# Fitting a nanobody to an acidic patch on kynurenine formamidase

How do you grip a surface that is studded with negative charge but also exposes aromatic rings and bare backbone? Acidic groups are costly to pull out of water unless they get polar partners, while rings favor close nonpolar company. This site on a kynurenine formamidase from Tuberaceae poses both demands at once.

The target sequence: MTTTLKPPQELPYGSAHPLQSLDLYHQNLDPNTYWVIFIHGGAWRDPKMTKSSGHPLICSLLSKYPHLNAASINYRLSPHPCYPSNGNVARHPNHIDDVRLALSFLQERYSMKREKSVLVGHSAGAYMAFQIDAGCGAAAAAVVGVEGVYHLGKLVEEYADYEEFVGGAFGEGWKGVDEEVLVEVEDGRDGGGRVVLVHSSQDGLLSFGQSKYWAGVLRGRGRVVREVYDVVGNHNEVLEGAELVEVVEEELKGLEVEAGKGN

The starting binder, a 114-residue nanobody: QVQLVETGGGLVQPGGSLRLSCTASGFTIIYSNMTWYRQAPGKQRELVAVIRFGGGRTNYTDSVRGRFTISRDNTKNMVYLQMNSLKPEDTAVYYCNVDDSPSWGQGTQVTVSS

Structure prediction before any mutation:
Amino acid sequence: MTTTLKPPQELPYGSAHPLQSLDLYHQNLDPNTYWVIFIHGGAWRDPKMTKSSGHPLICSLLSKYPHLNAASINYRLSPHPCYPSNGNVARHPNHIDDVRLALSFLQERYSMKREKSVLVGHSAGAYMAFQIDAGCGAAAAAVVGVEGVYHLGKLVEEYADYEEFVGGAFGEGWKGVDEEVLVEVEDGRDGGGRVVLVHSSQDGLLSFGQSKYWAGVLRGRGRVVREVYDVVGNHNEVLEGAELVEVVEEELKGLEVEAGKGN
Amino acid sequence: QVQLVETGGGLVQPGGSLRLSCTASGFTIIYSNMTWYRQAPGKQRELVAVIRFGGGRTNYTDSVRGRFTISRDNTKNMVYLQMNSLKPEDTAVYYCNVDDSPSWGQGTQVTVSS
Repeated sequence: MTTTLKPPQELPYGSAHPLQSLDLYHQNLDPNTYWVIFIHGGAWRDPKMTKSSGHPLICSLLSKYPHLNAASINYRLSPHPCYPSNGNVARHPNHIDDVRLALSFLQERYSMKREKSVLVGHSAGAYMAFQIDAGCGAAAAAVVGVEGVYHLGKLVEEYADYEEFVGGAFGEGWKGVDEEVLVEVEDGRDGGGRVVLVHSSQDGLLSFGQSKYWAGVLRGRGRVVREVYDVVGNHNEVLEGAELVEVVEEELKGLEVEAGKGN
Repeated sequence: QVQLVETGGGLVQPGGSLRLSCTASGFTIIYSNMTWYRQAPGKQRELVAVIRFGGGRTNYTDSVRGRFTISRDNTKNMVYLQMNSLKPEDTAVYYCNVDDSPSWGQGTQVTVSS
């Protein structure tokens, strides 16, 4: 029921593959506008998981806060054994390089400011949101992980069968990918923005272990981390729930209060 | 088309047993995590048991651990929930799910009552 909102504009941000596209919700031309940026999950390979999984959250936020802008990002996918002929062949770093390219496109063409962005990553997308947050002081204003993966090694240790999709996305060297992020965090080169980790007890695919681990690492570095475990729904249903909207609303309101104080 | 059909529910006395079955059609379950959820009237749906793809590792919510056993038969494309030592608190509609899909079948009613 978004009859007062225009549908998103689907735009290519790159020319190497049709999946280098995003949905743009450009509601406000003010260059100081906050942006909500959604990065979908699906184990880096599930062709049924797309930028459309961000629509319920984004539409709910924009109907209440029409001064925001938003985008939901597709990226190239790795092979999936149930879809052997779909032509998806991406491997690390293709997925994260595509997300970086999408963010650069938004900065250059639509004046999105990284310090005015809220990254929302679901599952594998949460891992990528923190890959973006690492290595740079000009990181997002907030990063929200939803039912997220934060450490590939611990994921496979808990769920050995998941090595199949981790290996498919990251290759034989996948154990080293966690170190790419962890080195930046340990050296204090991660972003300084807000962090929220959201995880439902009804999630049948991932336990709280990923979120609890990552909260510990970030707090050990002095980051303020909010953990939210009372959301409703399974791994995918959380994206359509009012509780996630409320989580993101609280972060946006907090950011606006802080900006007012810094003047 | 992807379908999951739950069967095997019924009325049972406390301490009794039931075996639930989930028949999958329109896809093969070999590459899927399969779950059982349950929902009592007026309550939120809760996770009961998971069986993962590949090696078939299992996880259970604490209230059923040691009493319930999830299993799969990939050749029959079926998932099972063996429920032993049933308690009135296990009364619910039980649902089978694939890869935490937001789509749900009809479920099967389990009633534990003296």

Every structure and binding effect here comes from computer prediction, not from a laboratory measurement. Residues are numbered sequentially along each chain, without an antibody numbering scheme.

In the starting model, the binder's CDR1 loop touches the target's Pro81 and Cys82, and CDR2 meets its Asp161 and Tyr162. CDR3 and the framework cover target residues around 202–205 and 232–237. Each mutant is built from and compared with the reference, the best design up to that point.

## 1. S32Y and R57T

Should S32Y with R57T count as a predicted gain of binding? Yes, the mutant gains binding in the model.

In CDR1, Ser32 has no lasting contact, whereas tyrosine reaches the target's Cys82. In CDR2, Arg57 only grazes an acidic stretch, but threonine hydrogen-bonds to the target's Asp161 through both backbone and side chain. The binder's Arg52 also gains contact with that aspartate, and its Phe53 with the target's Glu164 and Phe165. A short, well-placed hydroxyl may serve better than a loose positive charge, though either change could be responsible. Both carry forward.

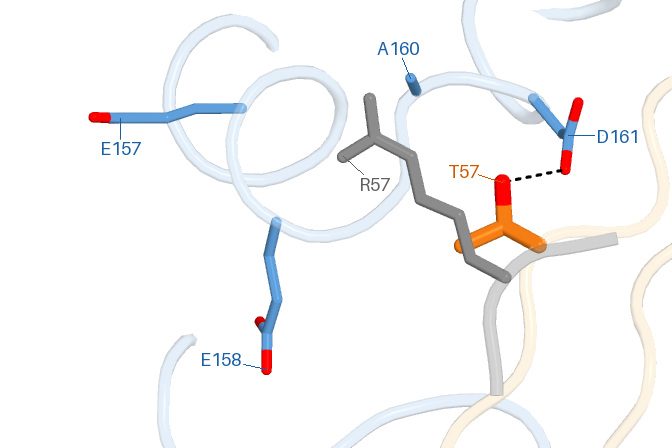
R57T near the target's Glu157, Glu158, Ala160 and Asp161, with the old side chain gray, the new one orange and target residues blue. Here and below, any dashes link polar atoms that lie close in one sampled model; some don't hold up in repeat predictions, and the text doesn't count them.

## 2. Y32W and N33H

Does predicted binding go down after Y32W and N33H? Yes, it goes down.

Tryptophan keeps the tyrosine's contact with the target's Cys82. Next door in CDR1, histidine still touches the target's Tyr162 and Leu205 but lacks the hydrogen bond Asn33 makes to that tyrosine. The binder's Arg52 and Phe53 lose contacts too. The missing bond is a plausible cause, although the pair cannot prove it.

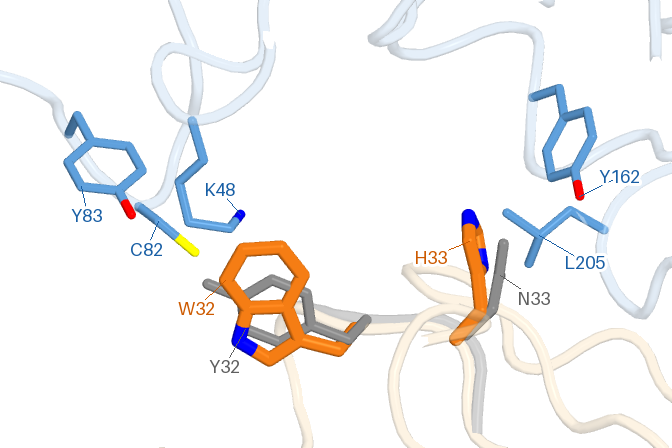
Y32W and N33H with the target's Lys48, Cys82, Tyr83, Tyr162 and Leu205.

## 3. Y32G and R52F

How do Y32G and R52F affect modelled affinity? It decreases.

Glycine gives up the contact with the target's Cys82. In CDR2, phenylalanine lies against the target's Tyr159, Asp161 and Tyr162, as Arg52 does, but cannot reproduce its hydrogen bonds to Tyr162 and the Leu205 backbone. Each change removes something, so the cost may be shared.

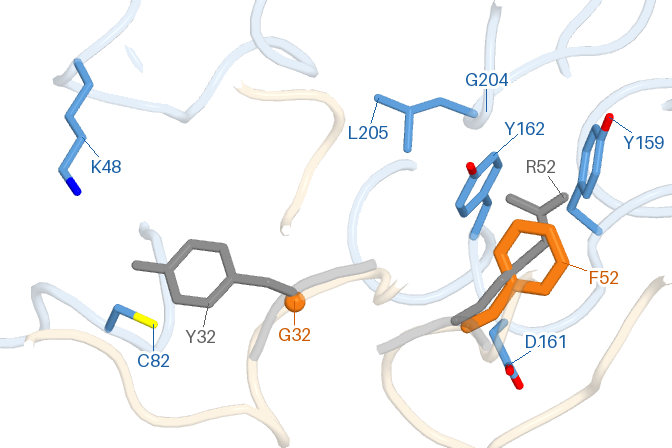
R52F and Y32G with target residues including Cys82, Tyr159, Asp161, Tyr162 and Leu205.

## 4. Y32M and F53W

If the binder carried Y32M and F53W, would its predicted binding strengthen? No, it would weaken instead.

Methionine leaves the target's Cys82 and just brushes Lys48. The binder's Phe53 spans the target's Asp161, Tyr162, Glu164 and Phe165, while tryptophan keeps only Glu164. The larger ring seems to fit this helical surface less well, and the binder's Arg52 also loses its bond to the target's Leu205 backbone.

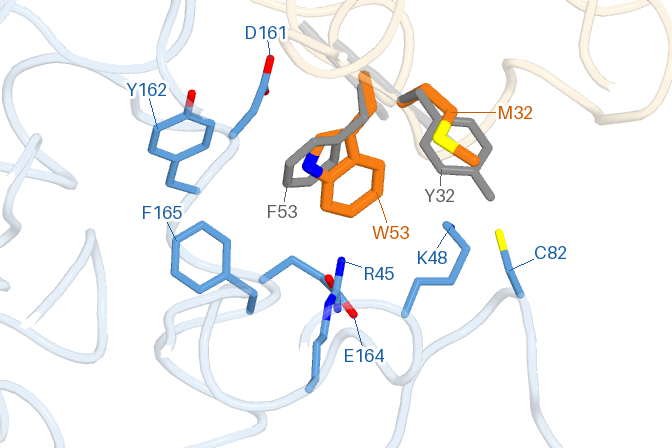
F53W and Y32M with target residues including Lys48, Cys82, Asp161, Tyr162, Glu164 and Phe165.

## 5. V50S and G55H

Is V50S with G55H a gain-of-binding mutant in the model? No, it loses a great deal of predicted binding.

Both changes fall in CDR2. In the reference, Val50 skims the target's Gly204, and the Gly55 backbone hydrogen-bonds to its Asp161. The mutant cannot be placed reliably on the target, so contacts offer no explanation. The loop may need glycine's flexibility, or valine may support the fold.

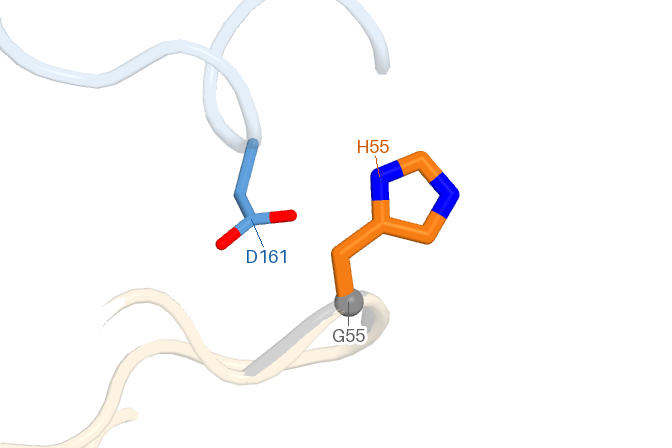
G55H beside the target's Asp161, with the mutant laid onto the earlier design's pose.

## 6. P102T

After P102T, is binding expected to fall? No, it rises instead.

In CDR3, Pro102 touches the target's Glu237, and threonine keeps that contact while adding Asn236. A small polar side chain may suit these polar neighbors, and removing proline's ring may let the loop settle. Thr102 joins the reference.

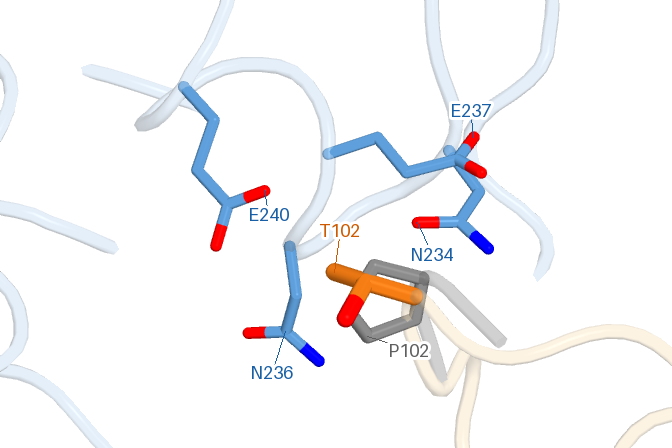
P102T beside the target's Asn234, Asn236, Glu237 and Glu240.

## 7. F53R and T102K

What do F53R and T102K do to computed affinity? They lower it.

Both new charges find salt bridges: Arg53 with the target's Asp161 and Glu164, and Lys102 with its Glu240. But Arg53 abandons the phenylalanine's aromatic contacts and sits near the target's own positive Arg45. The binder's Gly55 and Thr57 also lose their hydrogen bonds to Asp161. Exposed salt bridges compete with water, and these apparently fail to repay the losses.

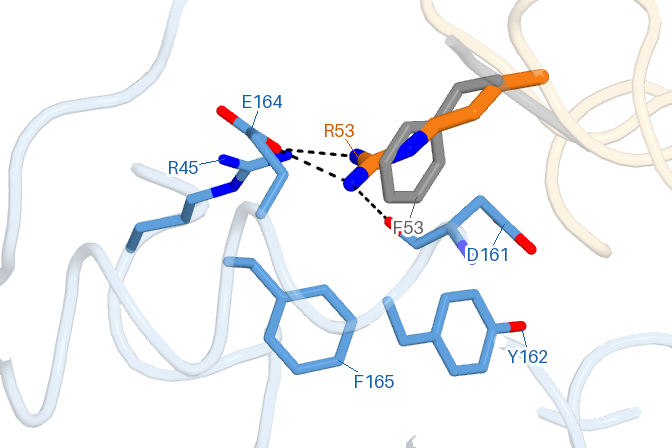
F53R among the target's Arg45, Asp161, Tyr162, Glu164 and Phe165.

## 8. R52N and S101N

Would R52N with S101N make predicted binding stronger? No, it would become much weaker.

Asparagine at 52 touches only the target's Asp161, losing arginine's contacts with Tyr159 and Tyr162, hydrogen bond included. In CDR3, Asn101 preserves serine's backbone bond to the target's Asn234. Suspicion therefore falls on the shorter side chain at 52.

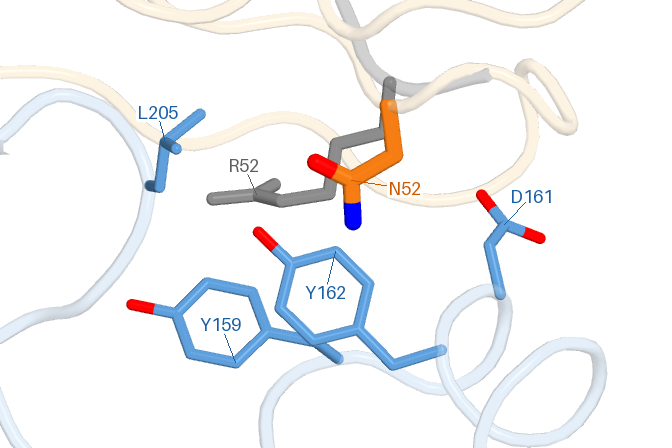
R52N with the target's Tyr159, Asp161, Tyr162 and Leu205.

## 9. R52F

Does R52F alone qualify as a predicted gain of binding? No, the modelled loss is large.

Phenylalanine again touches the target's Tyr159, Asp161 and Tyr162, but the hydrogen bond to Tyr162 is gone. With no second change to blame, filling the space is evidently insufficient. Arginine probably works by combining reach with a positive, hydrogen-bonding tip, a pairing neither phenylalanine nor asparagine offers.

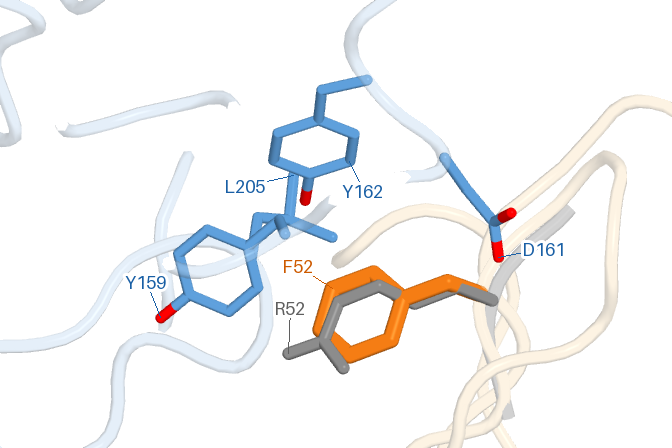
R52F against the target's Tyr159, Asp161, Tyr162 and Leu205.

## 10. G56D and D100E

Does modelled binding drop with G56D and D100E? Yes, it drops.

In CDR2, Gly56 hardly meets the target's Asp161, and aspartate puts a like charge beside it. In CDR3, Glu100 retains all of Asp100's contacts, including hydrogen bonds to the target's Gly204 and His235 backbone. Elsewhere, the binder's Phe53 slips off Asp161 and Tyr162, and its Tyr37 trades a bond to Gly204 for contact with Gln202. Repulsion at 56 is a likely contributor, though the longer Glu100 may matter too.

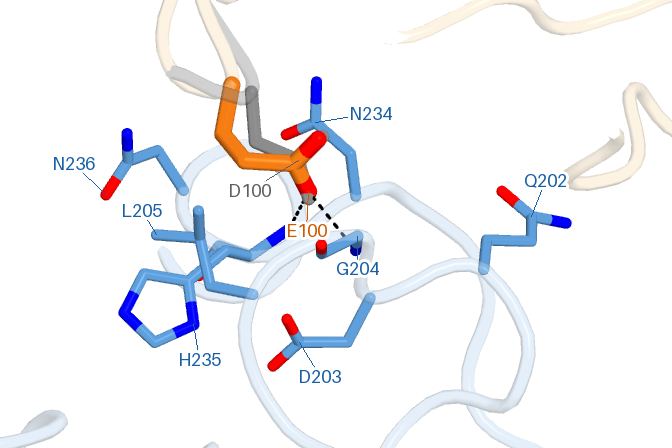
D100E among the target's Gln202, Asp203, Gly204, Leu205, Asn234, His235 and Asn236.

## 11. G56L and N59G

What effect do G56L and N59G have on predicted affinity? It increases.

Where Gly56 makes little contact, leucine rests against the target's Ala160 and Asp161, and its backbone hydrogen-bonds to the aspartate. Further along CDR2, Gly59 gives up asparagine's faint touch on the target's Tyr159. The binder's Thr57 now meets that tyrosine, and Gly54 adds a backbone bond to Asp161. The loop seems better seated, although the credit cannot be divided. Both changes enter the reference.

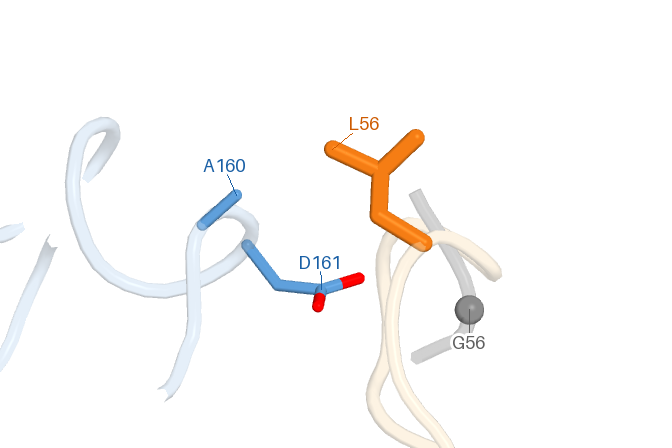
G56L beside the target's Ala160 and Asp161, with the old binder laid onto the new pose.

## 12. N33F and G54S

If the binder had N33F and G54S, would the model show tighter binding? No, predicted binding would weaken sharply.

Like histidine earlier, Phe33 touches the target's Tyr162 and Leu205 without asparagine's hydrogen bond. In CDR2, Ser54 adds a side-chain bond to the target's Asp161, but the binder's Gly55 loses its own. Phe53 also leaves the target's Tyr162, and Leu56 leaves its Ala160. Either change could be unsettling the loop.

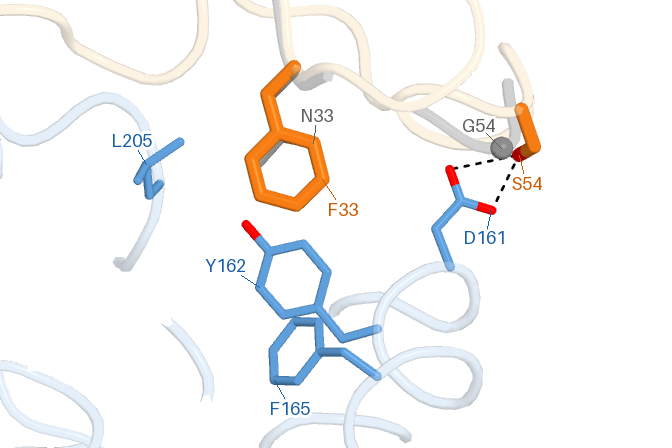
N33F and G54S with the target's Asp161, Tyr162, Phe165 and Leu205.

## 13. L56T

Should L56T be considered a gain in computed binding? No, it is a loss.

Threonine's side chain hydrogen-bonds to the target's Asp161, but leucine's contact with Ala160 disappears, along with the backbone bonds from binder residues 54, 55 and 56 to the aspartate. Leucine probably helps hold the loop in the shape those bonds require.

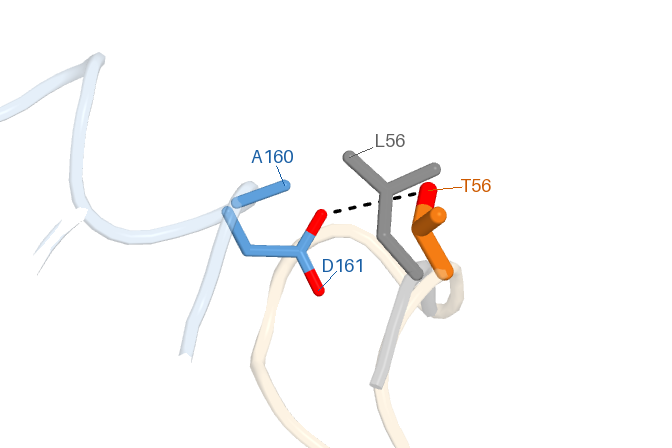
L56T next to the target's Ala160 and Asp161.

## 14. Y32W

Does predicted binding decline with Y32W alone? No, it stays about level.

Tyr32 touches the target's Cys82, and tryptophan extends to Asp46, His80 and Tyr83 as well. The wider contact brings no clear benefit, so tyrosine stays. This also points to N33H as the likelier problem in mutant 2, although the reference has changed since then.

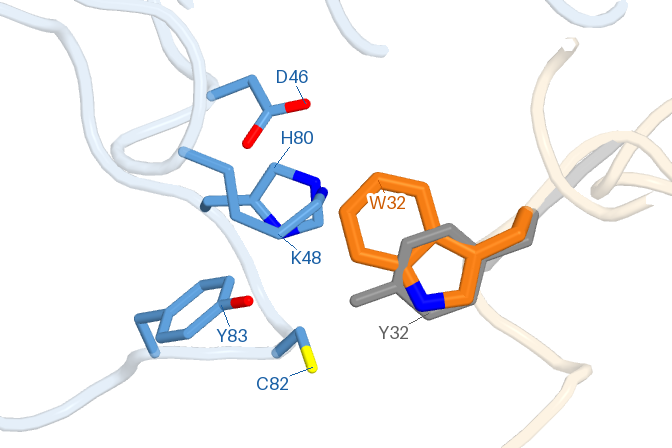
Y32W with the target's Asp46, Lys48, His80, Cys82 and Tyr83.

## What this target wants

The best design is mutant 11, which carries S32Y, G56L, R57T, N59G and P102T. Its modelled interface is confident, and its predicted binding is far better than the start's.

The final sequence: QVQLVETGGGLVQPGGSLRLSCTASGFTIIYYNMTWYRQAPGKQRELVAVIRFGGLTTGYTDSVRGRFTISRDNTKNMVYLQMNSLKPEDTAVYYCNVDDSTSWGQGTQVTVSS

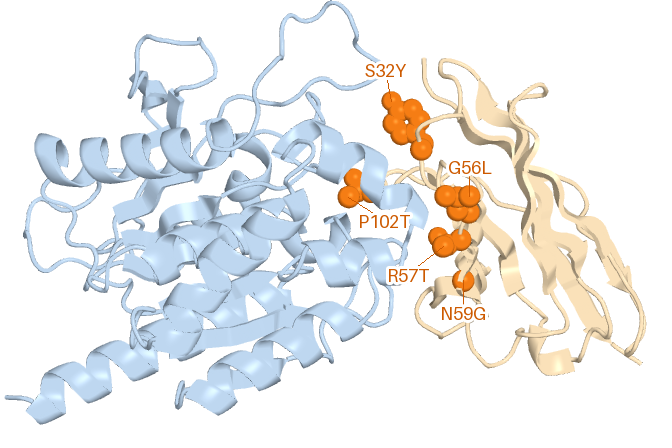
The final complex, with the target pale blue, the binder pale orange and side chains that differ from the start as orange spheres.

The predictions favor a CDR2 loop that surrounds the target's Asp161 with backbone hydrogen bonds, using glycines at binder positions 54 and 55, a nonpolar leucine at 56 and threonine's hydroxyl at 57. Around the target's Tyr162, they favor hydrogen bonds from the binder's Arg52 and Asn33, with Phe53 alongside. Arg52 has the clearest individual support.

Elsewhere on the binder, tyrosine or tryptophan suits position 32, and threonine suits 102. Asp100 and Ser101 supply further hydrogen bonds, as do the untested framework residues Tyr37, Arg45 and Trp104.

The models discourage swapping polar side chains for rings at 33 or 52, placing an acid beside the target's Asp161, and adding side chains that disturb the CDR2 backbone. Even on this acidic surface, they favor keeping that loop's fit over adding salt bridges at its expense.